Biochemist: What surface of the target, elongation factor 1-beta from a TACK group archaeon, does this minibinder cover?

Structural biologist: A patch of strands and two loops, mixing hydrophobic side chains with polar groups. All the structures and binding changes here are computed predictions, and none is confirmed by measurement.

Biochemist: The target sequence is: MDKMARLIVTVKIMPSDINVNLKDVYEQLKSTLPKEYSVLNYEIVPIAFGLKSLLVNISMPEEKEGGTSELEDIISNMDNVQSVEVLRVSRTF

The starting binder, our first template, is: QLREIFEELPELFREFAAAAAAGGPESEEEIERLRRRLQRTMLRFIRFAREGGDDPEYREVRDMYEDFAEEMDEVYEEYLERRRQ

The two are predicted to dock like this:
Amino acid sequence: MDKMARLIVTVKIMPSDINVNLKDVYEQLKSTLPKEYSVLNYEIVPIAFGLKSLLVNISMPEEKEGGTSELEDIISNMDNVQSVEVLRVSRTF
Amino acid sequence: QLREIFEELPELFREFAAAAAAGGPESEEEIERLRRRLQRTMLRFIRFAREGGDDPEYREVRDMYEDFAEEMDEVYEEYLERRRQ
Repeated sequence: MDKMARLIVTVKIMPSDINVNLKDVYEQLKSTLPKEYSVLNYEIVPIAFGLKSLLVNISMPEEKEGGTSELEDIISNMDNVQSVEVLRVSRTF
Repeated sequence: QLREIFEELPELFREFAAAAAAGGPESEEEIERLRRRLQRTMLRFIRFAREGGDDPEYREVRDMYEDFAEEMDEVYEEYLERRRQ
């Protein structure tokens, strides 16, 4: 029985412009990530002056080579994304 | 570049506060223009701050910017409350 441990990675995604629809970014993320990742939930978090960021919790294999590097690269290269920051990495078990 | 962004923010804030205090329909358009400039300037700053990483100069400016942004957001929230329907 393979009981692979998983990590929950919390990422904060900054839009590339003030007019970016963060819900659309979230949907694009879900369709872009490789199958080994599971997008759990999201939250839209205010920054200032009505500017908002996207907070997403993502499950990934704990033993993934390179840790979160692939996830960060994928997200940072998405359209309408200025940057991604990993806020927290937690074990599920 | 980072210095230019940091110098621009206090001026934008002063212009925003003045427009908010003046009130009236004409100031509402000015306030929205200034808000958009503040939002775009904030995005540029966040980008530069992340590129600077652990550089002490970037960290110091980032901390100052975060404090400044909080104060500006409070002024904006007060303006929204005064703009009541």

How do they meet?

Structural biologist: The binder's second helix lies across the target's D17, I18, F49 and L51 and reaches its strand at Q82 to E85. The third helix meets the target's A48 and F49. Each variant is compared with the template, the best design so far.

Biochemist: What happens with L38->F, Q39->E, L43->Y and D73->H in the binder?

Structural biologist: Predicted affinity decreases. In the template, L38 touches the target's F49, Q39 and D73 hydrogen-bond to that residue's backbone, and L43 rests on the target's D17, I18 and L51. The variant has no reliable pose. Crowding or lost hydrogen bonds could be responsible, but the four replacements can't be separated.

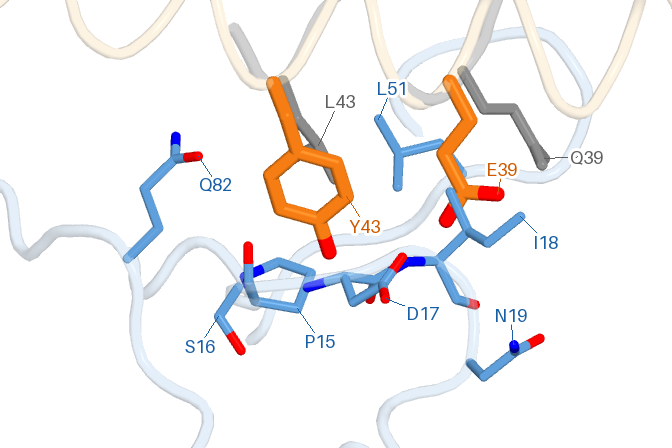
L43->Y and Q39->E, laid onto the template's pose near target D17, I18, L51 and Q82, with old side chains gray, new ones orange and target residues blue. These views use one predicted model apiece and draw its polar contacts as dashes; a bond that most other predictions lack is treated as absent in the text.

Biochemist: And R35->K with R82->A?

Structural biologist: This variant is far superior by the score and becomes the template. On the second helix, K35 still lies against the target's F49 but lacks the arginine's hydrogen bond to its backbone. Binder position 82, on the third helix, has no lasting contact either way. The binder's Y76 gains the target's G50, while its Q39 and M72 lose some packing. These shifts don't explain so large a gain.

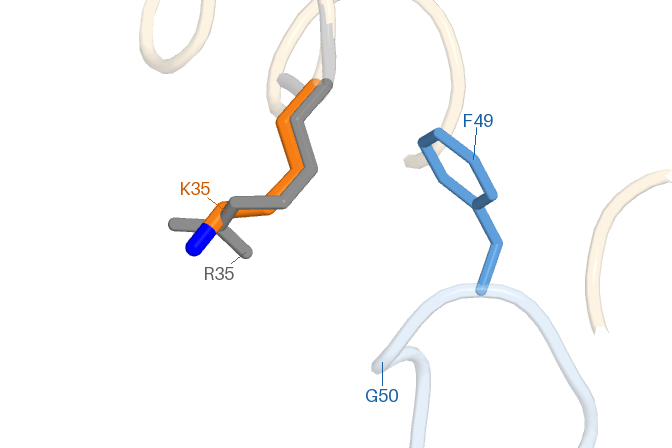
R35->K beside target F49 and G50.

Biochemist: How about M42->I and I46->L, both on the second helix?

Structural biologist: They are predicted to boost binding, and both carry forward. M42 lies on the target's A48 and F49, whereas I42 meets its L51. L46 only grazes the target's M14, which I46 presses against. A branched, less flexible side chain may suit the hydrophobic surface at L51, though neither replacement is isolated.

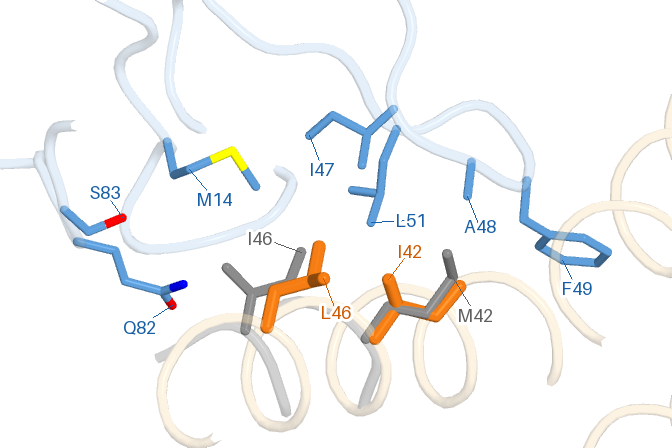
M42->I and I46->L near target M14, A48, F49 and L51.

Biochemist: What do R40->K and Y65->E do?

Structural biologist: Predicted affinity decreases sharply. R40 forms a salt bridge with the target's D17 and leans on its I18; K40 keeps only the I18 contact. Lysine has the charge, but perhaps not the reach or geometry. On the third helix, Y65 brushes the target's A48, while E65 makes no stable contact. The binder's R50 also loses its hydrogen bond to the target's V84 backbone.

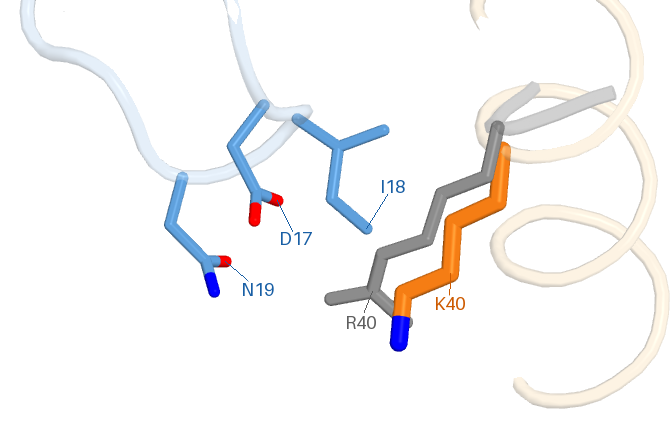
R40->K beside target D17, I18 and N19.

Biochemist: Suppose we take I42->Y and D73->N.

Structural biologist: That ranks far lower, with no dependable pose. Tyrosine may be too bulky where I42 meets the target's L51. Asparagine removes the charge from D73, whose carboxylate probably accepts the hydrogen bond from the target's F49 backbone. Either could matter.

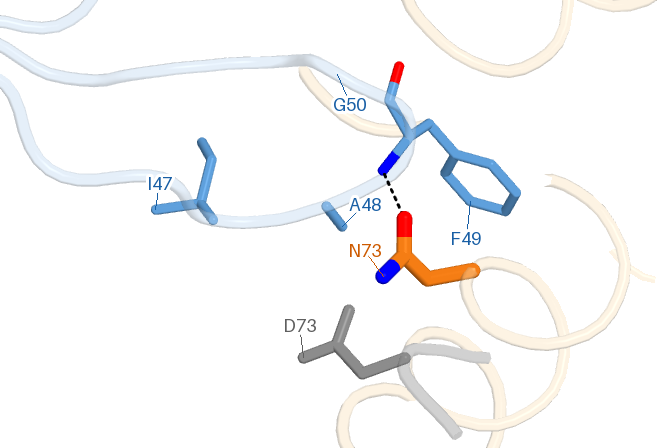
D73->N near target A48, F49 and G50.

Biochemist: What about R50->V with Y76->L?

Structural biologist: Predicted affinity is essentially unchanged, so the template stays. R50 hydrogen-bonds to the target's V84 backbone and touches its E85, while V50 just skims its S83. L76 keeps the tyrosine's contact with the target's F49 but not with G50. The binder's I42 and M72 gain contact with F49 as its F13 loses it, which may offset the losses.

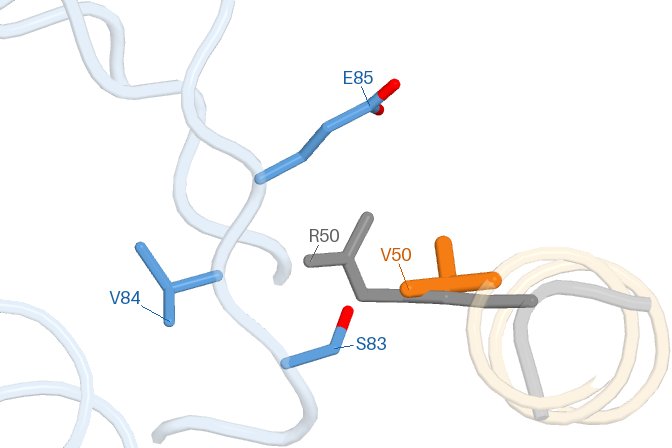
R50->V beside target S83, V84 and E85.

Biochemist: And Q39->L together with R40->N?

Structural biologist: The pair is expected to reduce affinity greatly, and no convincing pose emerges. Leucine's side chain can't make the hydrogen bond that Q39 forms with the target's F49 backbone, and asparagine is short and neutral where R40 pairs with the target's D17. I infer that at least one of these polar links helps position the helix.

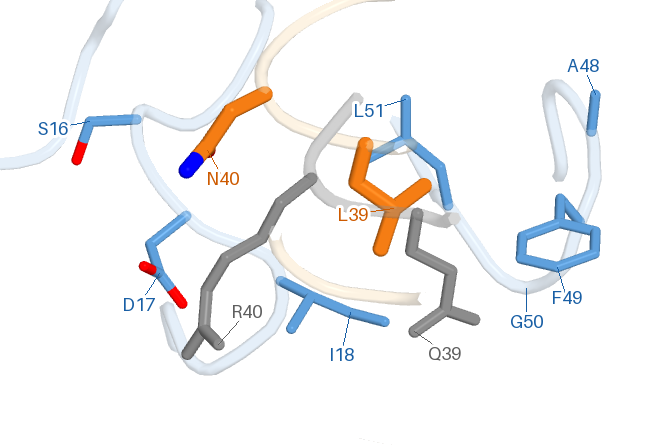
Q39->L and R40->N near target D17, I18, F49 and L51.

Biochemist: How do F16->M and L46->F fare?

Structural biologist: They are far inferior by the score. F16, on the first helix, rests against the target's F49, and L46 sits lightly by the target's M14, I47 and Q82. The variant's pose is uncertain, so I can only suggest that methionine loses a useful ring-to-ring contact, or that a ring at 46 lacks room.

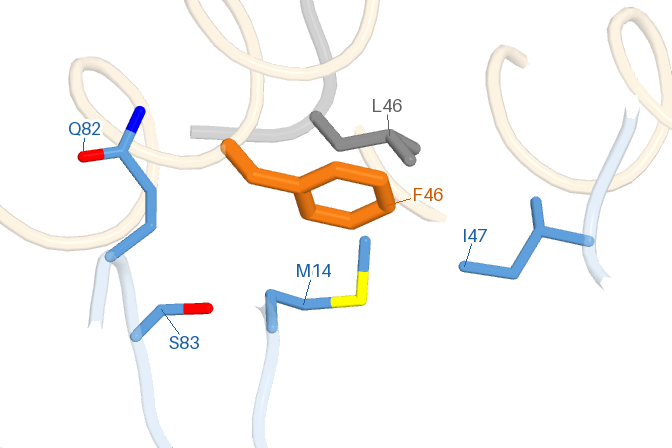
L46->F near target M14, I47, Q82 and S83.

Biochemist: What comes of R50->H and Y65->W?

Structural biologist: Predicted affinity increases, making this the new template. H50 trades the arginine's contacts with the target's V84 and E85 for packing against S83. W65 settles on the target's A48, which tyrosine hardly reaches, and the binder's Q39 and I42 gain contact with the target's F49. The broader indole plausibly covers more nonpolar surface, but the credit belongs to the pair.

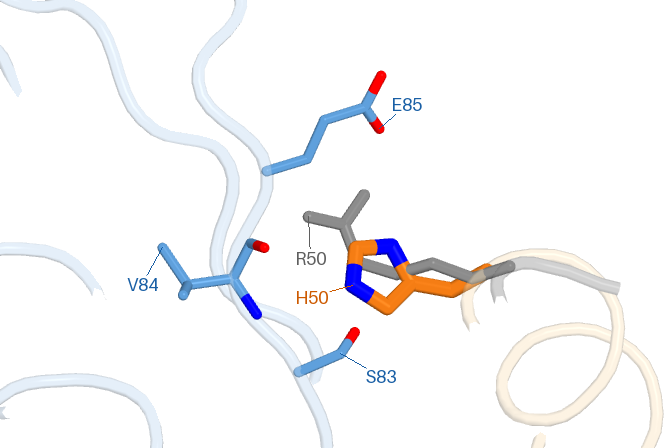
R50->H beside target S83, V84 and E85.

Biochemist: Then R40->T and Y76->N?

Structural biologist: They are predicted to diminish binding substantially. T40 loses the salt bridge to the target's D17 and scarcely reaches its I18. N76 still touches the target's F49, but no longer G50. The earlier L76 variant also loses G50 without a net penalty, so I suspect the missing salt bridge, or a polar amide against the F49 ring.

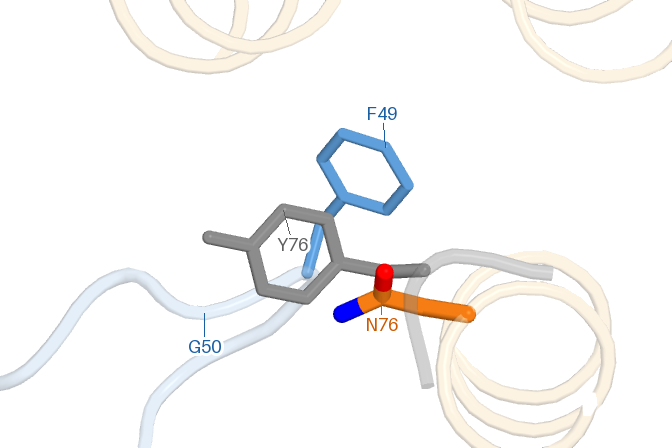
Y76->N beside target F49 and G50.

Biochemist: What if Q39->E is combined with R40->K?

Structural biologist: The variant ranks much lower and has no trustworthy pose. Q39 lies on the target's F49 and L51, where a charge could be costly to bury, and glutamate lacks the amide that can donate a hydrogen bond to the backbone. Lysine may again fail to reproduce the R40 salt bridge with the target's D17.

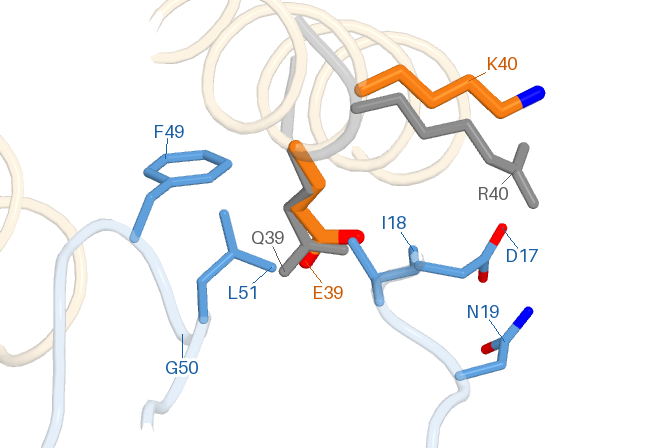
Q39->E and R40->K near target D17, I18, F49 and L51.

Biochemist: How about I5->A, S27->G, F48->V and V61->I?

Structural biologist: These are expected to enhance affinity, and all four enter the template. They are spread over the binder's three helices, and none touches the target consistently, before or after. The contacts offer no explanation, although altered packing within the binder is conceivable.

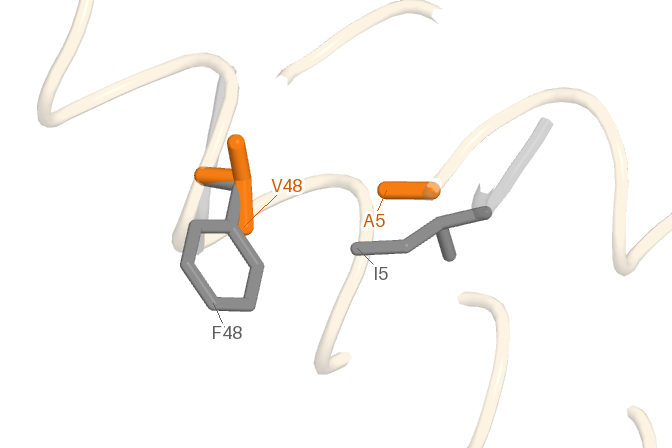
I5->A and F48->V, with no target residue close enough to be drawn.

Biochemist: What follows from K35->Q, R36->L, D73->E and Y76->F?

Structural biologist: Predicted affinity decreases steeply. Yet each position keeps its partners on the target: Q35 touches F49 and adds a hydrogen bond to its backbone, L36 meets I18, E73 bonds to the F49 backbone, and F76 covers F49 and G50. The losses lie elsewhere. The binder's R40 loses its salt bridge to D17, its I42 leaves F49, and its W65 leaves A48. Modest substitutions may together shift how the helices sit.

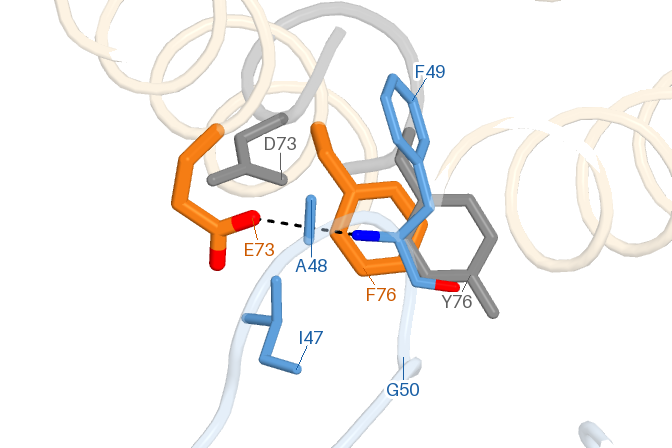
Y76->F and D73->E near target A48, F49 and G50.

Biochemist: And F16->Q with M72->F?

Structural biologist: That is predicted to diminish binding severely. Q16 loses the phenylalanine's contact with the target's F49. On the third helix, F72 packs against that ring, which M72 only brushes, and the binder's F13 joins in, while its L46 loses the target's M14. Aromatic contacts from other directions don't seem to substitute for F16, though F72 could itself be disruptive.

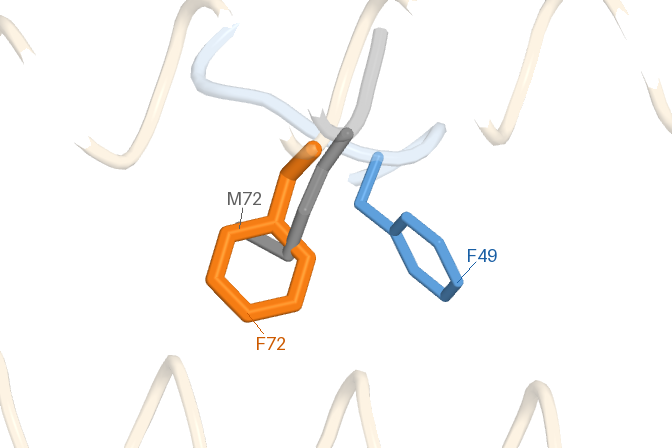
M72->F beside target F49.

Biochemist: What do I42->M and H50->A give?

Structural biologist: A variant that is inferior by the score. M42 adds the target's A48 to the F49 and L51 contacts of isoleucine, but the binder's Q39 stops packing on those two residues. A50 has only a faint contact with the target's S83, where histidine fits closely. Methionine may displace its neighbour, consistent with the earlier gain that includes I42, or alanine may simply be too small.

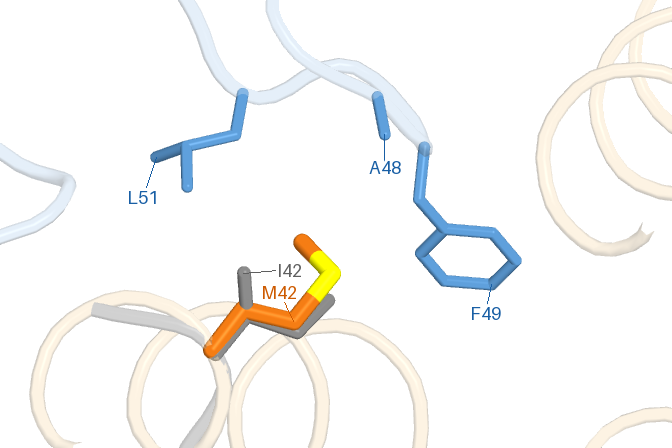
I42->M near target A48, F49 and L51.

Biochemist: How do R36->P, F68->V, E77->D and R84->N turn out?

Structural biologist: They are expected to reduce affinity markedly. R36 lies along the target's I18, which P36 hardly touches, and proline probably distorts the second helix. The other three, on the third helix, have no persistent target contact in either form, but could affect the fold.

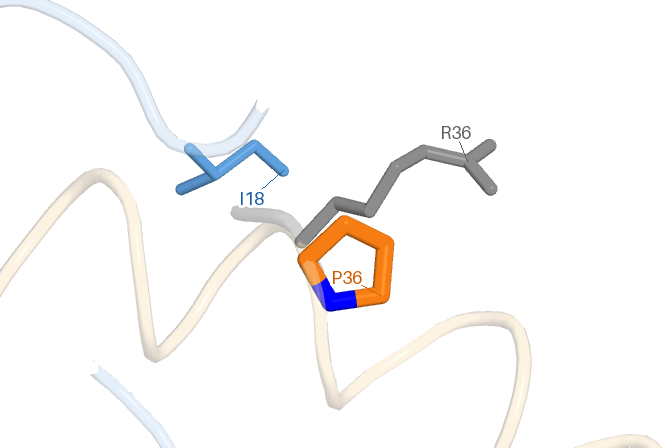
R36->P beside target I18.

Biochemist: Which design is best overall?

Structural biologist: The template carrying I5->A, S27->G, R35->K, M42->I, I46->L, F48->V, R50->H, V61->I, Y65->W and R82->A. It ranks far higher than the start, and its interface is predicted with confidence.

Its sequence is: QLREAFEELPELFREFAAAAAAGGPEGEEEIERLKRRLQRTILRFLRVAHEGGDDPEYREIRDMWEDFAEEMDEVYEEYLEARRQ

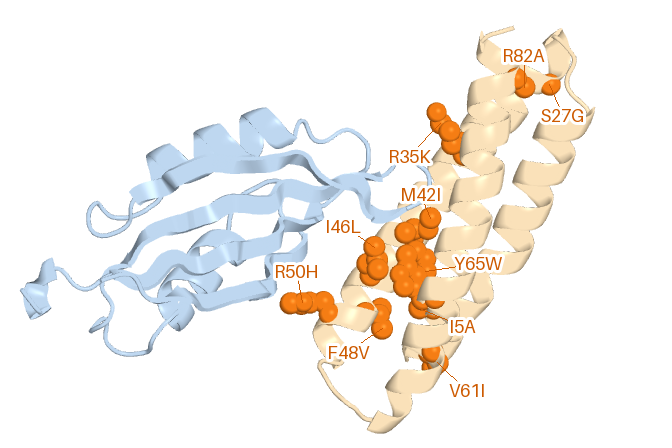
The final complex, with the target pale blue, the binder pale orange and side chains that differ from the start as orange spheres.

Biochemist: So what does this target want from a binder?

Structural biologist: The predictions favor enclosing the target's F49, here with the binder's F16, K35, L38, I42 and Y76, while neutral Q39 and short, acidic D73 hydrogen-bond to its backbone. At the other loop, they favor arginine at binder position 40 to pair with the target's D17, with R36 and L43 against its I18. Medium aliphatic side chains at 42, 43 and 46 suit the target's L51 and M14, and tryptophan at 65 covers its A48. Histidine at 50 fits against the target's S83, though that position and 76 appear to tolerate some change.

They disfavor giving up F16, Q39, R40 or D73, and placing rings at 42, 43 or 46 or proline at 36. Since every variant combines replacements, these preferences are inferences, firmest where a pattern recurs, as with the large predicted drop whenever R40 is replaced.